Side-chain substitutions in a minibinder against a Weeksellaceae PepSY-like protein

The binder covered an exposed strand of the target, the loops at both ends of that strand, and a neighbouring patch of sheet bordered by a short helix. The target was a beta-lactamase-inhibitor-like PepSY-like domain-containing protein from Weeksellaceae, and the binder was a 64-residue miniprotein. None of these binders was made or assayed, so all structures and effects on binding are computed predictions.

Target sequence: MLNRVYLTASLFVVLSSLLLAQKVTTSKFGEIGYTMSQKQVAALTPDKLAVYEVTNKYMPEQDIIVHGIKYHISYYKNMKTNQFEVYTVSSSDQKISTLSGIKIGSTLEDLWKSYKKYDISIQEGREDEETKSTRVFMINDIDNGCTLSFYLKNNVVVKMMLSNESGYLNNNIYED

Starting binder sequence: MERTQYVVRTELINPTLENIGQVYILYVFATDPDDAIARARAFVRRLRHQLGFDEDDVEMRVIG

Computed backbone of the complex, before any changes:
């Protein structure tokens, strides 16, 4: 009896942690934290997935899979630590959701209901290569200077992205 | 003074081939139209890397 209670409680803790691991918050996108270095991201999976060598050596990009969820990550070089750190994280995986319940398949109306009290930018005319969406619903400054973006195709969310704008602006700085 | 939501239309002054036709509508809480423009400029400045332009590249009008 005690072993079954302990096993059940342990399973509940594991399941609860896994559910939170699939959430987008002000500091993380799924299991990817916005202050992680490239080395810390690599430690999330034992798989030897190739880091995607991009044409821009100053902002490398990477696809990874962690617990069955595919993430696309871009990095910036933190000039104070001389390491690449997470700049943006995006995914089109249906298991990822915001704490308000926005996920792939949510509508523009759902976004307005959830975020009507925020400053919002709606952008059109820029096509996303991956999803072919041409409209982005952006929420600026969702705590700690992060930006949350929802890529829309026919007014339905097809990709979500969290961007660490203040980390980038404060630490990657300069153009000269 | 109370803040209300203003709608600011942003247009590129000198669009490139890459960004011609892009439309940006900003919904900002502000106390008056001049405050709305100031906040919209700050918004664009903050997001300039994602947008590919900054607040000096655009004209802004309050439209609602």
């Amino acid at each position: 009896m005690l072993n079954r209670v302990y096993l059940t409680a342990s399973l509940f803790v594991v399941l609860s942690s896994l559910l939170l691991a699939q959430k987008v918050t002000t500091s993380k996108f799924g299991e990817i934290g916005y202050t992680m270095s490239q080395k810390q991201v690599a430690a999330l999976t034992p798989d030897k997935l190739a880091v995607y060598e991009v044409t821009n050596k100053y902002m490398p990009e990477q696809d990874i899979i962690v617990h069955g969820i595919k993430y696309h990550i871009s990095y910036y070089k933190n000039m104070k630590t001389n390491q690449f750190e997470v700049y943006t994280v995006s995914s089109s995986d249906q298991k990822i959701s915001t704490l308000s319940g926005i996920k792939i398949g949510s509508t523009l109306e759902d976004l307005w209901k959830s975020y009507k009290k925020y400053d919002i930018s709606i952008q059109e005319g820029r096509e996303d290569e991956e999803t072919k969406s041409t409209r982005v619903f952006m929420i600026n400054d969702i705590d700690n200077g992060c930006t949350l973006s929802f890529y829309l195709k026919n007014n339905v969310v097809v990709k979500m992205m969290l961007s660490n704008e203040s980390g980038y602006l404060n630490n990657n700085i300069y153009e000269d | 003074m109370e803040r209300t939501q203003y709608v600011v239309r942003t247009e590129l002054i000198n669009p490139t081939l890459e960004n011609i036709g892009q439309v940006y509508i900003l919904y900002v809480f502000a106390t008056d139209p001049d405050d709305a423009i100031a906040r919209a400029r700050a918004f664009v400045r903050r997001l300039r890397h994602q947008l590919g332009f900054d607040e000096d590249d655009v004209e802004m009008r309050v439209i609602g």

In the starting model, the binder's second strand paired with the target strand, with backbone hydrogen bonds from binder V23, I25 and Y27 to target E124, I122 and I120. The binder's first helix laid F43, R46, L47, H49 and Q50 across the adjoining surface. Each candidate was built on the best design so far, called the reference, and compared with it. All substitutions were in the binder.

The first candidate combined Y27H and R46T, and its predicted binding was much weaker. Y27 had rested against target W112, I120 and I122, while R46 had made a salt bridge to target D141 and hydrogen bonds to N140 and the G145 backbone. The candidate could not be placed reliably on the target. Both replacements were smaller and plausibly gave up useful contacts, but their effects could not be separated.

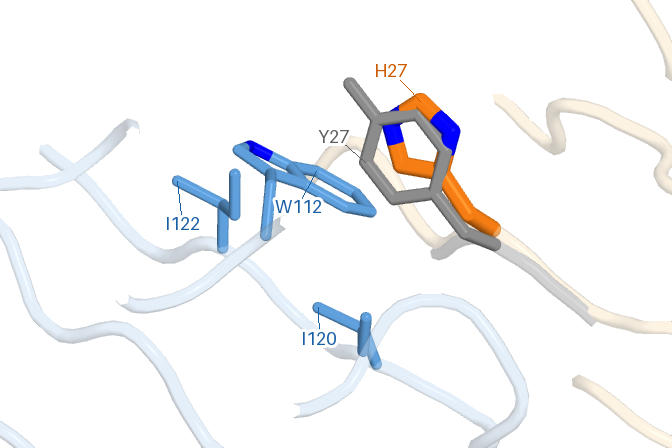
Y27H, laid onto the earlier design's pose near target W112, I120 and I122, with the old side chain gray, the new one orange and target residues blue. Each close-up shows one of several predicted models, with close polar atoms joined by dashes; the text counts only contacts that most of the models share.

V28E together with F43Y was predicted to be harmful. V28 had touched target D119, and F43 had lain against target S121 and N140. No trustworthy binding mode emerged for this pair. A glutamate beside an aspartate suggests charge repulsion, although the added hydroxyl at position 43 may also have mattered.

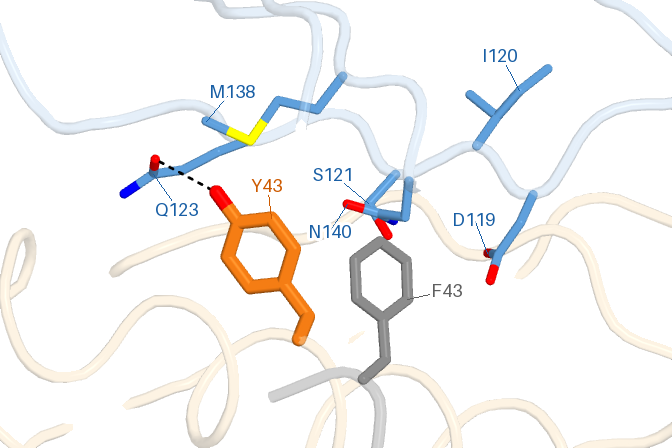
F43Y, with target S121, M138 and N140 among the surrounding residues.

With V28I and H49V, predicted binding was stronger, and this candidate became the reference. I28 kept the contact with target D119. V49 gave up the histidine's hydrogen bond to target Y168 but sat against both that ring and target Y87. Nearby, binder Q50 gained a hydrogen bond to target S149 and lost its backbone bond to R126. Better nonpolar packing is a reasonable guess, though neither substitution was tested alone.

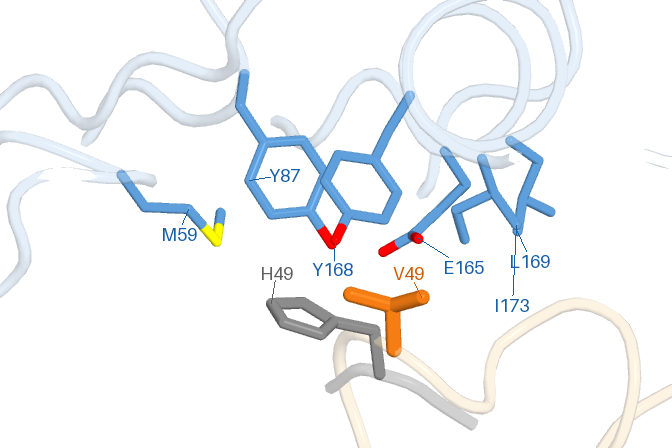
H49V near target Y87, E165, Y168 and L169.

Q22R, Y27F and V49F, made together, were expected to hurt. R22 lost the glutamine's hydrogen bond to target Q123 and brought a positive charge close to target R126. F27 kept the tyrosine's contacts, and F49 touched target Y168 and L169 instead of Y87 and Y168. The salt bridge from binder R46 to target D141 and the hydrogen bond from binder Q50 to target S163 also disappeared. Repulsion between the arginines was one plausible cause among several.

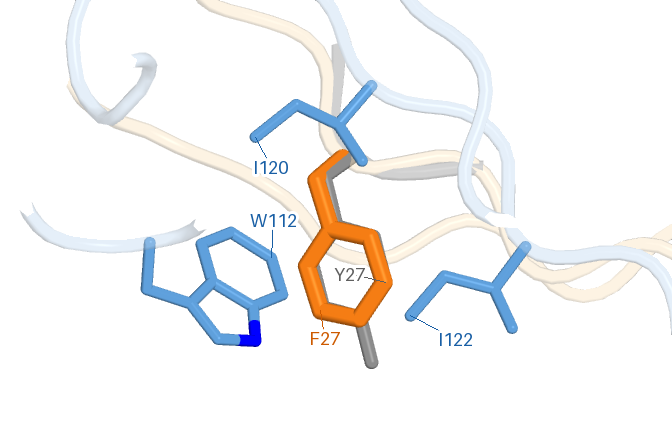
Y27F beside target W112, I120 and I122.

I28P on its own made predicted binding much weaker. The isoleucine had touched target D119, and the proline variant gave no dependable complex. Proline lacks an amide hydrogen and restricts the backbone, so it probably distorted the pairing strand right beside binder Y27.

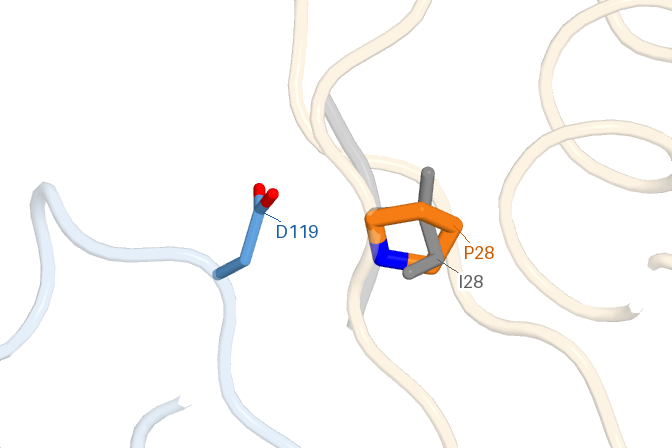
I28P next to target D119.

V23A was predicted to be very helpful and was carried into the new reference. Alanine kept the same backbone hydrogen bond to target E124. The gains appeared next door, where binder Y24 formed a hydrogen bond to target S121 and new contacts with S121 and I122, while binder R46 lost its salt bridge to target D141. In this background, the smaller side chain may have let the strand settle in a way that suited Y24.

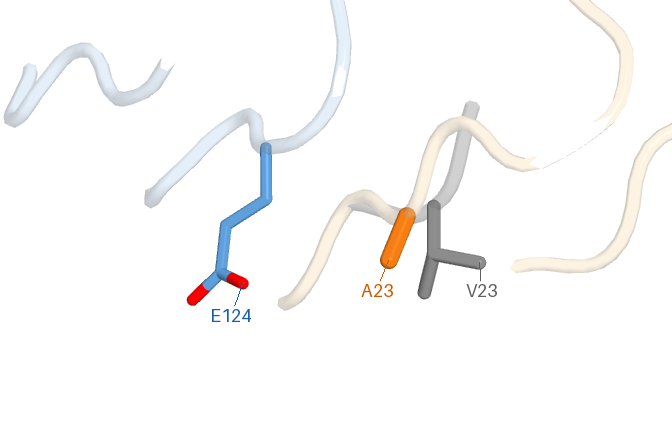
V23A opposite target E124.

The next candidate carried A23V, Y24L and V49H, and its stronger predicted binding made it the reference. Two of these restored starting residues. V23 kept the backbone bond to target E124, and H49 touched target Y168 without reaching Y87. L24 touched only target Q123, whereas the tyrosine had also reached S121, I122 and M138. Binder R46 gained a hydrogen bond to the target N140 backbone, and binder Q50 lost contacts with target S149 and M161. These mostly reduced contacts do not explain the gain, but alanine at 23 was evidently dispensable in this combination.

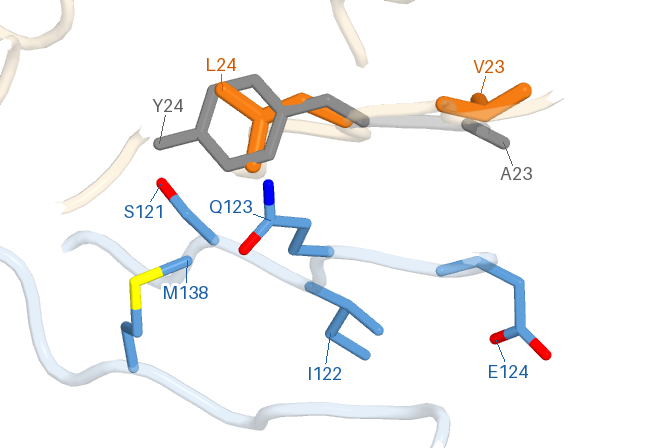
Y24L and A23V along target S121 to E124, with M138 also drawn.

Predicted binding fell sharply with R48I. The arginine had only grazed target L169, and the isoleucine made no persistent contact with the target, so direct contacts do not account for so large an effect. Losing a charge, or placing a beta-branched residue in the helix, might have been responsible.

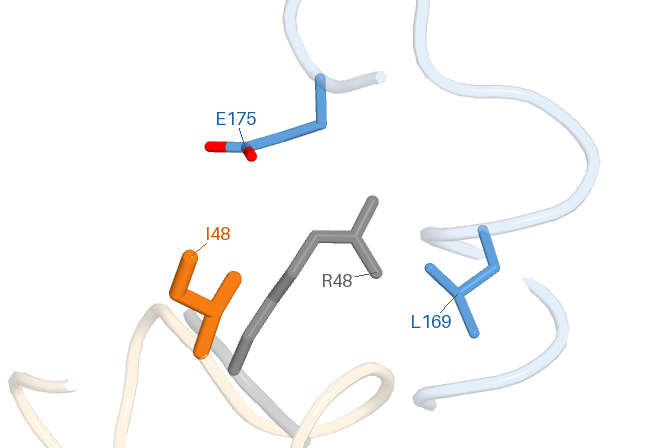
R48I with target L169 and E175.

Q22E, Y27R and R46Y together were predicted to be very harmful. Q22 had hydrogen-bonded to target Q123, Y27 had covered the nonpolar patch at target W112, and R46 had bonded to the target backbone at N140 and G145. The new complex was too uncertain to interpret. Arginine would suit that patch poorly, and tyrosine could hardly reproduce arginine's hydrogen bonding. As in the first candidate, however, positions 27 and 46 changed together.

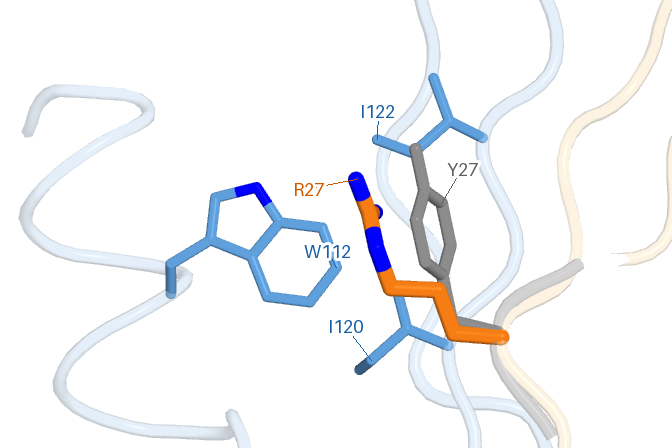
Y27R, laid onto the earlier design's pose beside target W112, I120 and I122.

F43I left predicted binding about the same, and the reference was kept. Isoleucine retained the contact with target N140 and lost the one with S121, which suggests that an aromatic ring was not essential here.

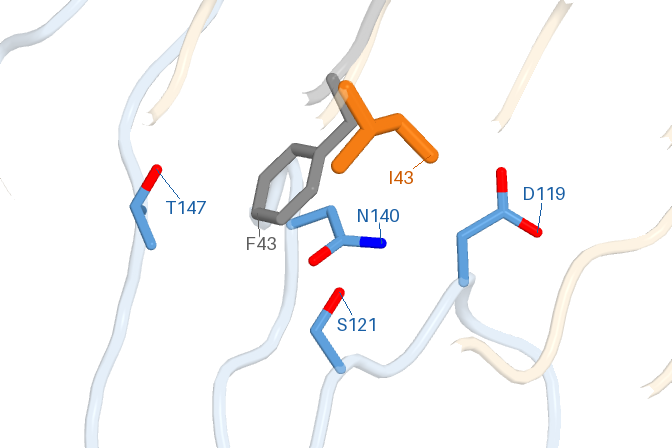
F43I among target D119, S121, N140 and T147.

The pair I25V and F29Y was predicted to be harmless but brought no advantage and was not retained. Position 25 bonded to target I122 through its backbone, which valine did too. Y29 kept the contacts with target K117, Y118 and D119 and added a hydrogen bond to the K116 backbone. Such a bond may do little more than replace one with water.

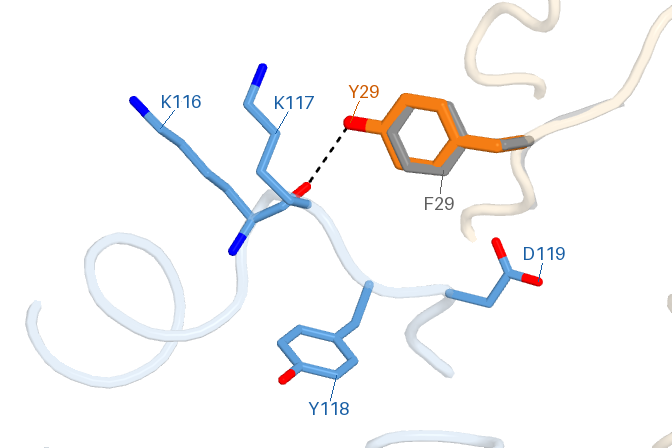
F29Y against the target loop from K116 to D119.

For L24R with H49S, predicted binding was far weaker. R24 added hydrogen bonds to target S121 and Q123, and S49 added others to target Y87 and E165 while still touching Y168. Elsewhere, binder R48 came against target L169, but binder R46 lost its contacts with target N140 and L169, and binder Q50 lost its backbone bond to target R126. The new polar contacts may not have repaid those losses and the cost of shedding water.

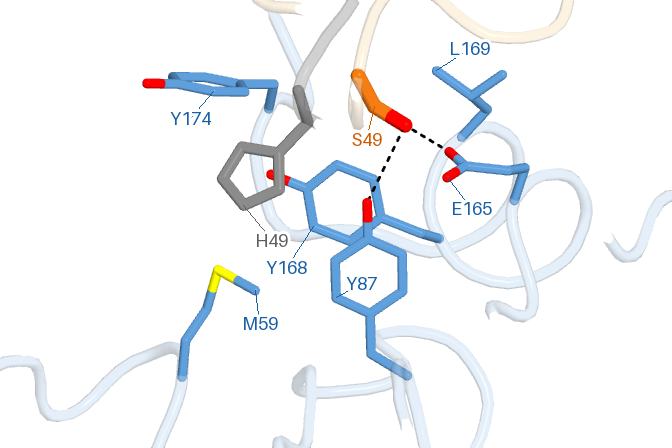
H49S with target Y87, E165 and Y168 nearby.

A candidate with Q22S, F43Y and H49F was expected to bind more weakly. S22 hydrogen-bonded to target Q123 and the E124 backbone but no longer lay against G125 and R126. Y43 added a hydrogen bond to target S121, and F49 reached target L169 as well as Y168. Binder R46 again lost its contacts with target N140 and L169. The losses may have outweighed the gains, though no single substitution could be blamed.

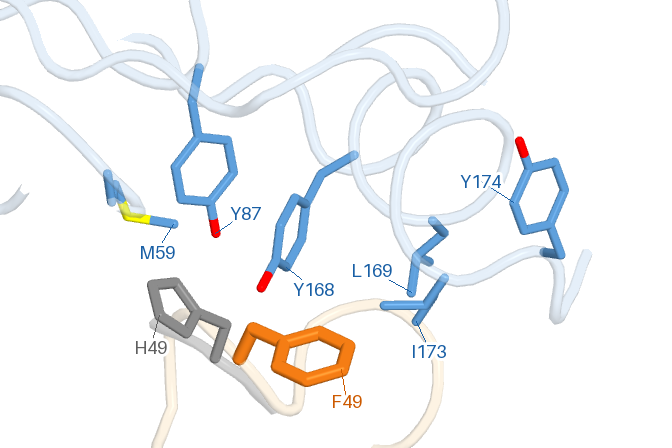
H49F near target Y87, Y168 and L169.

Q22A, L26A and F43M were predicted to be harmful as a set. A22 touched target R126 but lost G125 and the hydrogen bond to Q123. A26 only brushed the target strand where leucine had rested on S121, while M43 kept the phenylalanine's partners. Binder R46 and Q50 also lost their bonds to target N140 and R126, respectively. Trimming two side chains plausibly loosened the fit along the strand.

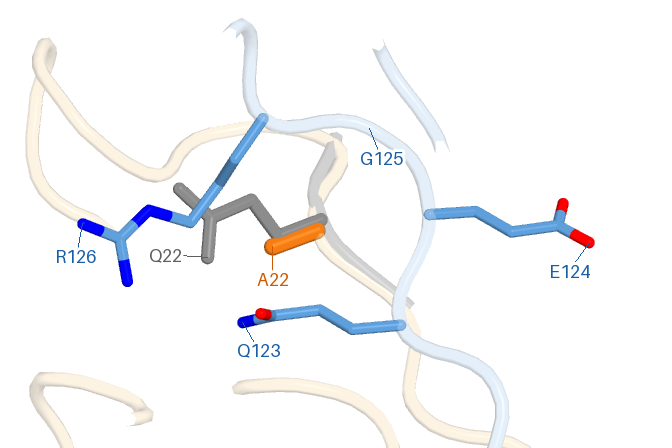
Q22A beside target Q123, E124, G125 and R126.

L24R alone was expected to hurt badly. Arginine again kept leucine's contact with target Q123 and hydrogen-bonded to S121 and Q123. Binder F43 and L47 gained contact with target M138, but R46 lost its bond to the target N140 backbone, and binder Q50 and L51 both lost backbone bonds to target R126. L24R was therefore enough for a large predicted loss without H49S. A long, charged side chain here may have disturbed the seating of the helix.

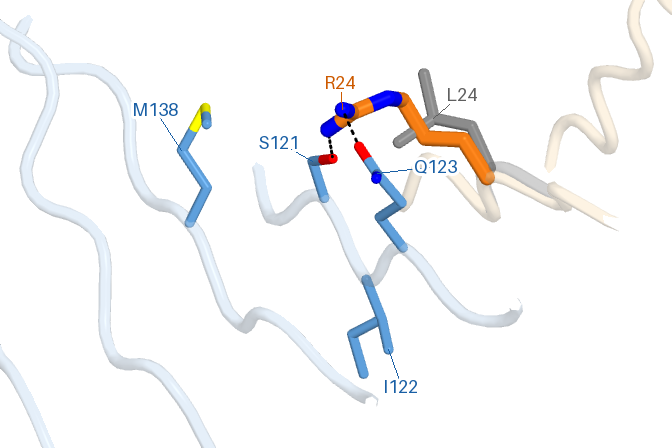
L24R with target S121, I122, Q123 and M138.

Q50R made no appreciable difference to predicted binding and was not carried forward. Arginine kept the backbone bond to target R126 and exchanged glutamine's hydrogen bond to target Y87 for bonds to S149 and S163 and a salt bridge with E165. The cost of desolvating and ordering the arginine may have cancelled those gains.

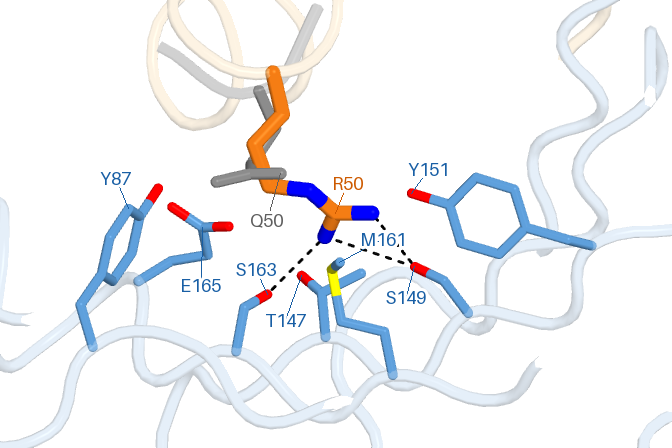
Q50R among target Y87, S149, S163 and E165.

H49F by itself was predicted to be harmless, and the reference stayed as it was. Phenylalanine kept the contact with target Y168 and added I173, while binder R46 came against target G145. This suggests that the earlier loss with Q22S, F43Y and H49F came from the other two substitutions or from the combination.

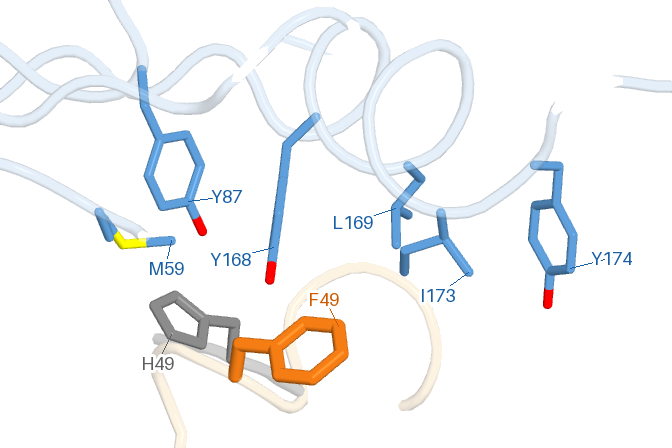
H49F with target Y168, L169 and I173 nearby.

Combining V23N and I28Y gave much weaker predicted binding. N23 kept the backbone bond to target E124. Where I28 had only skimmed target D119 and N140, Y28 pressed against D119 and I120 and hydrogen-bonded to S121, and binder R46 lost its bond to the target N140 backbone. The bulky ring may have shifted the helix, or asparagine's low preference for strands may have weakened the pairing.

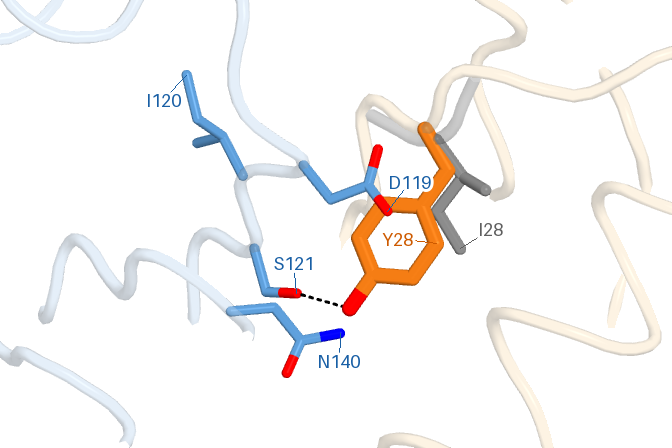
I28Y near target D119, I120, S121 and N140.

The best design overall was the seventh candidate, with a confidently modelled interface and much stronger predicted binding than the start. Because positions 23 and 49 had reverted, it differed from the start only by Y24L and V28I.

Final binder sequence: MERTQYVVRTELINPTLENIGQVLILYIFATDPDDAIARARAFVRRLRHQLGFDEDDVEMRVIG

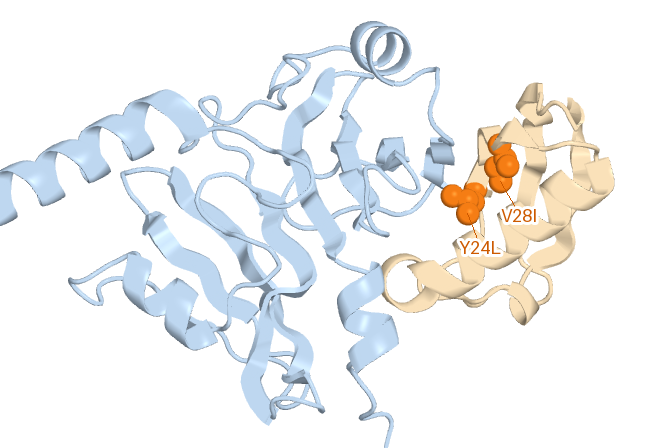
The whole final complex, with the target pale blue, the binder pale orange and the side chains that differ from the start as orange spheres.

The predictions favored a binder that paired with the target strand through the backbone at positions 23, 25 and 27, with aromatic residues at 27 over target W112, I120 and I122 and at 29 against target K117 and Y118. The best combination had valine at 23, leucine at 24 and 26, isoleucine at 28, and a neutral glutamine at 22 beside target R126. Alanine at 23 was favored when 24 was tyrosine. On the helix, it had arginine at 46 bonding to the target backbone at N140 and G145, although that position was never varied alone, and arginine at 48 despite its scant contact. Isoleucine at 43, phenylalanine at 49 and arginine at 50 were each tolerated.

The clearest things to avoid were proline at 28, arginine at 24 and isoleucine at 48. Less certainly, since they came in combinations, the predictions also disfavored like charges beside target D119 or R126 and replacing binder Y27 and R46 together. Extra hydrogen bonds were a poor guide to predicted binding, particularly when the helix lost its existing ones in exchange.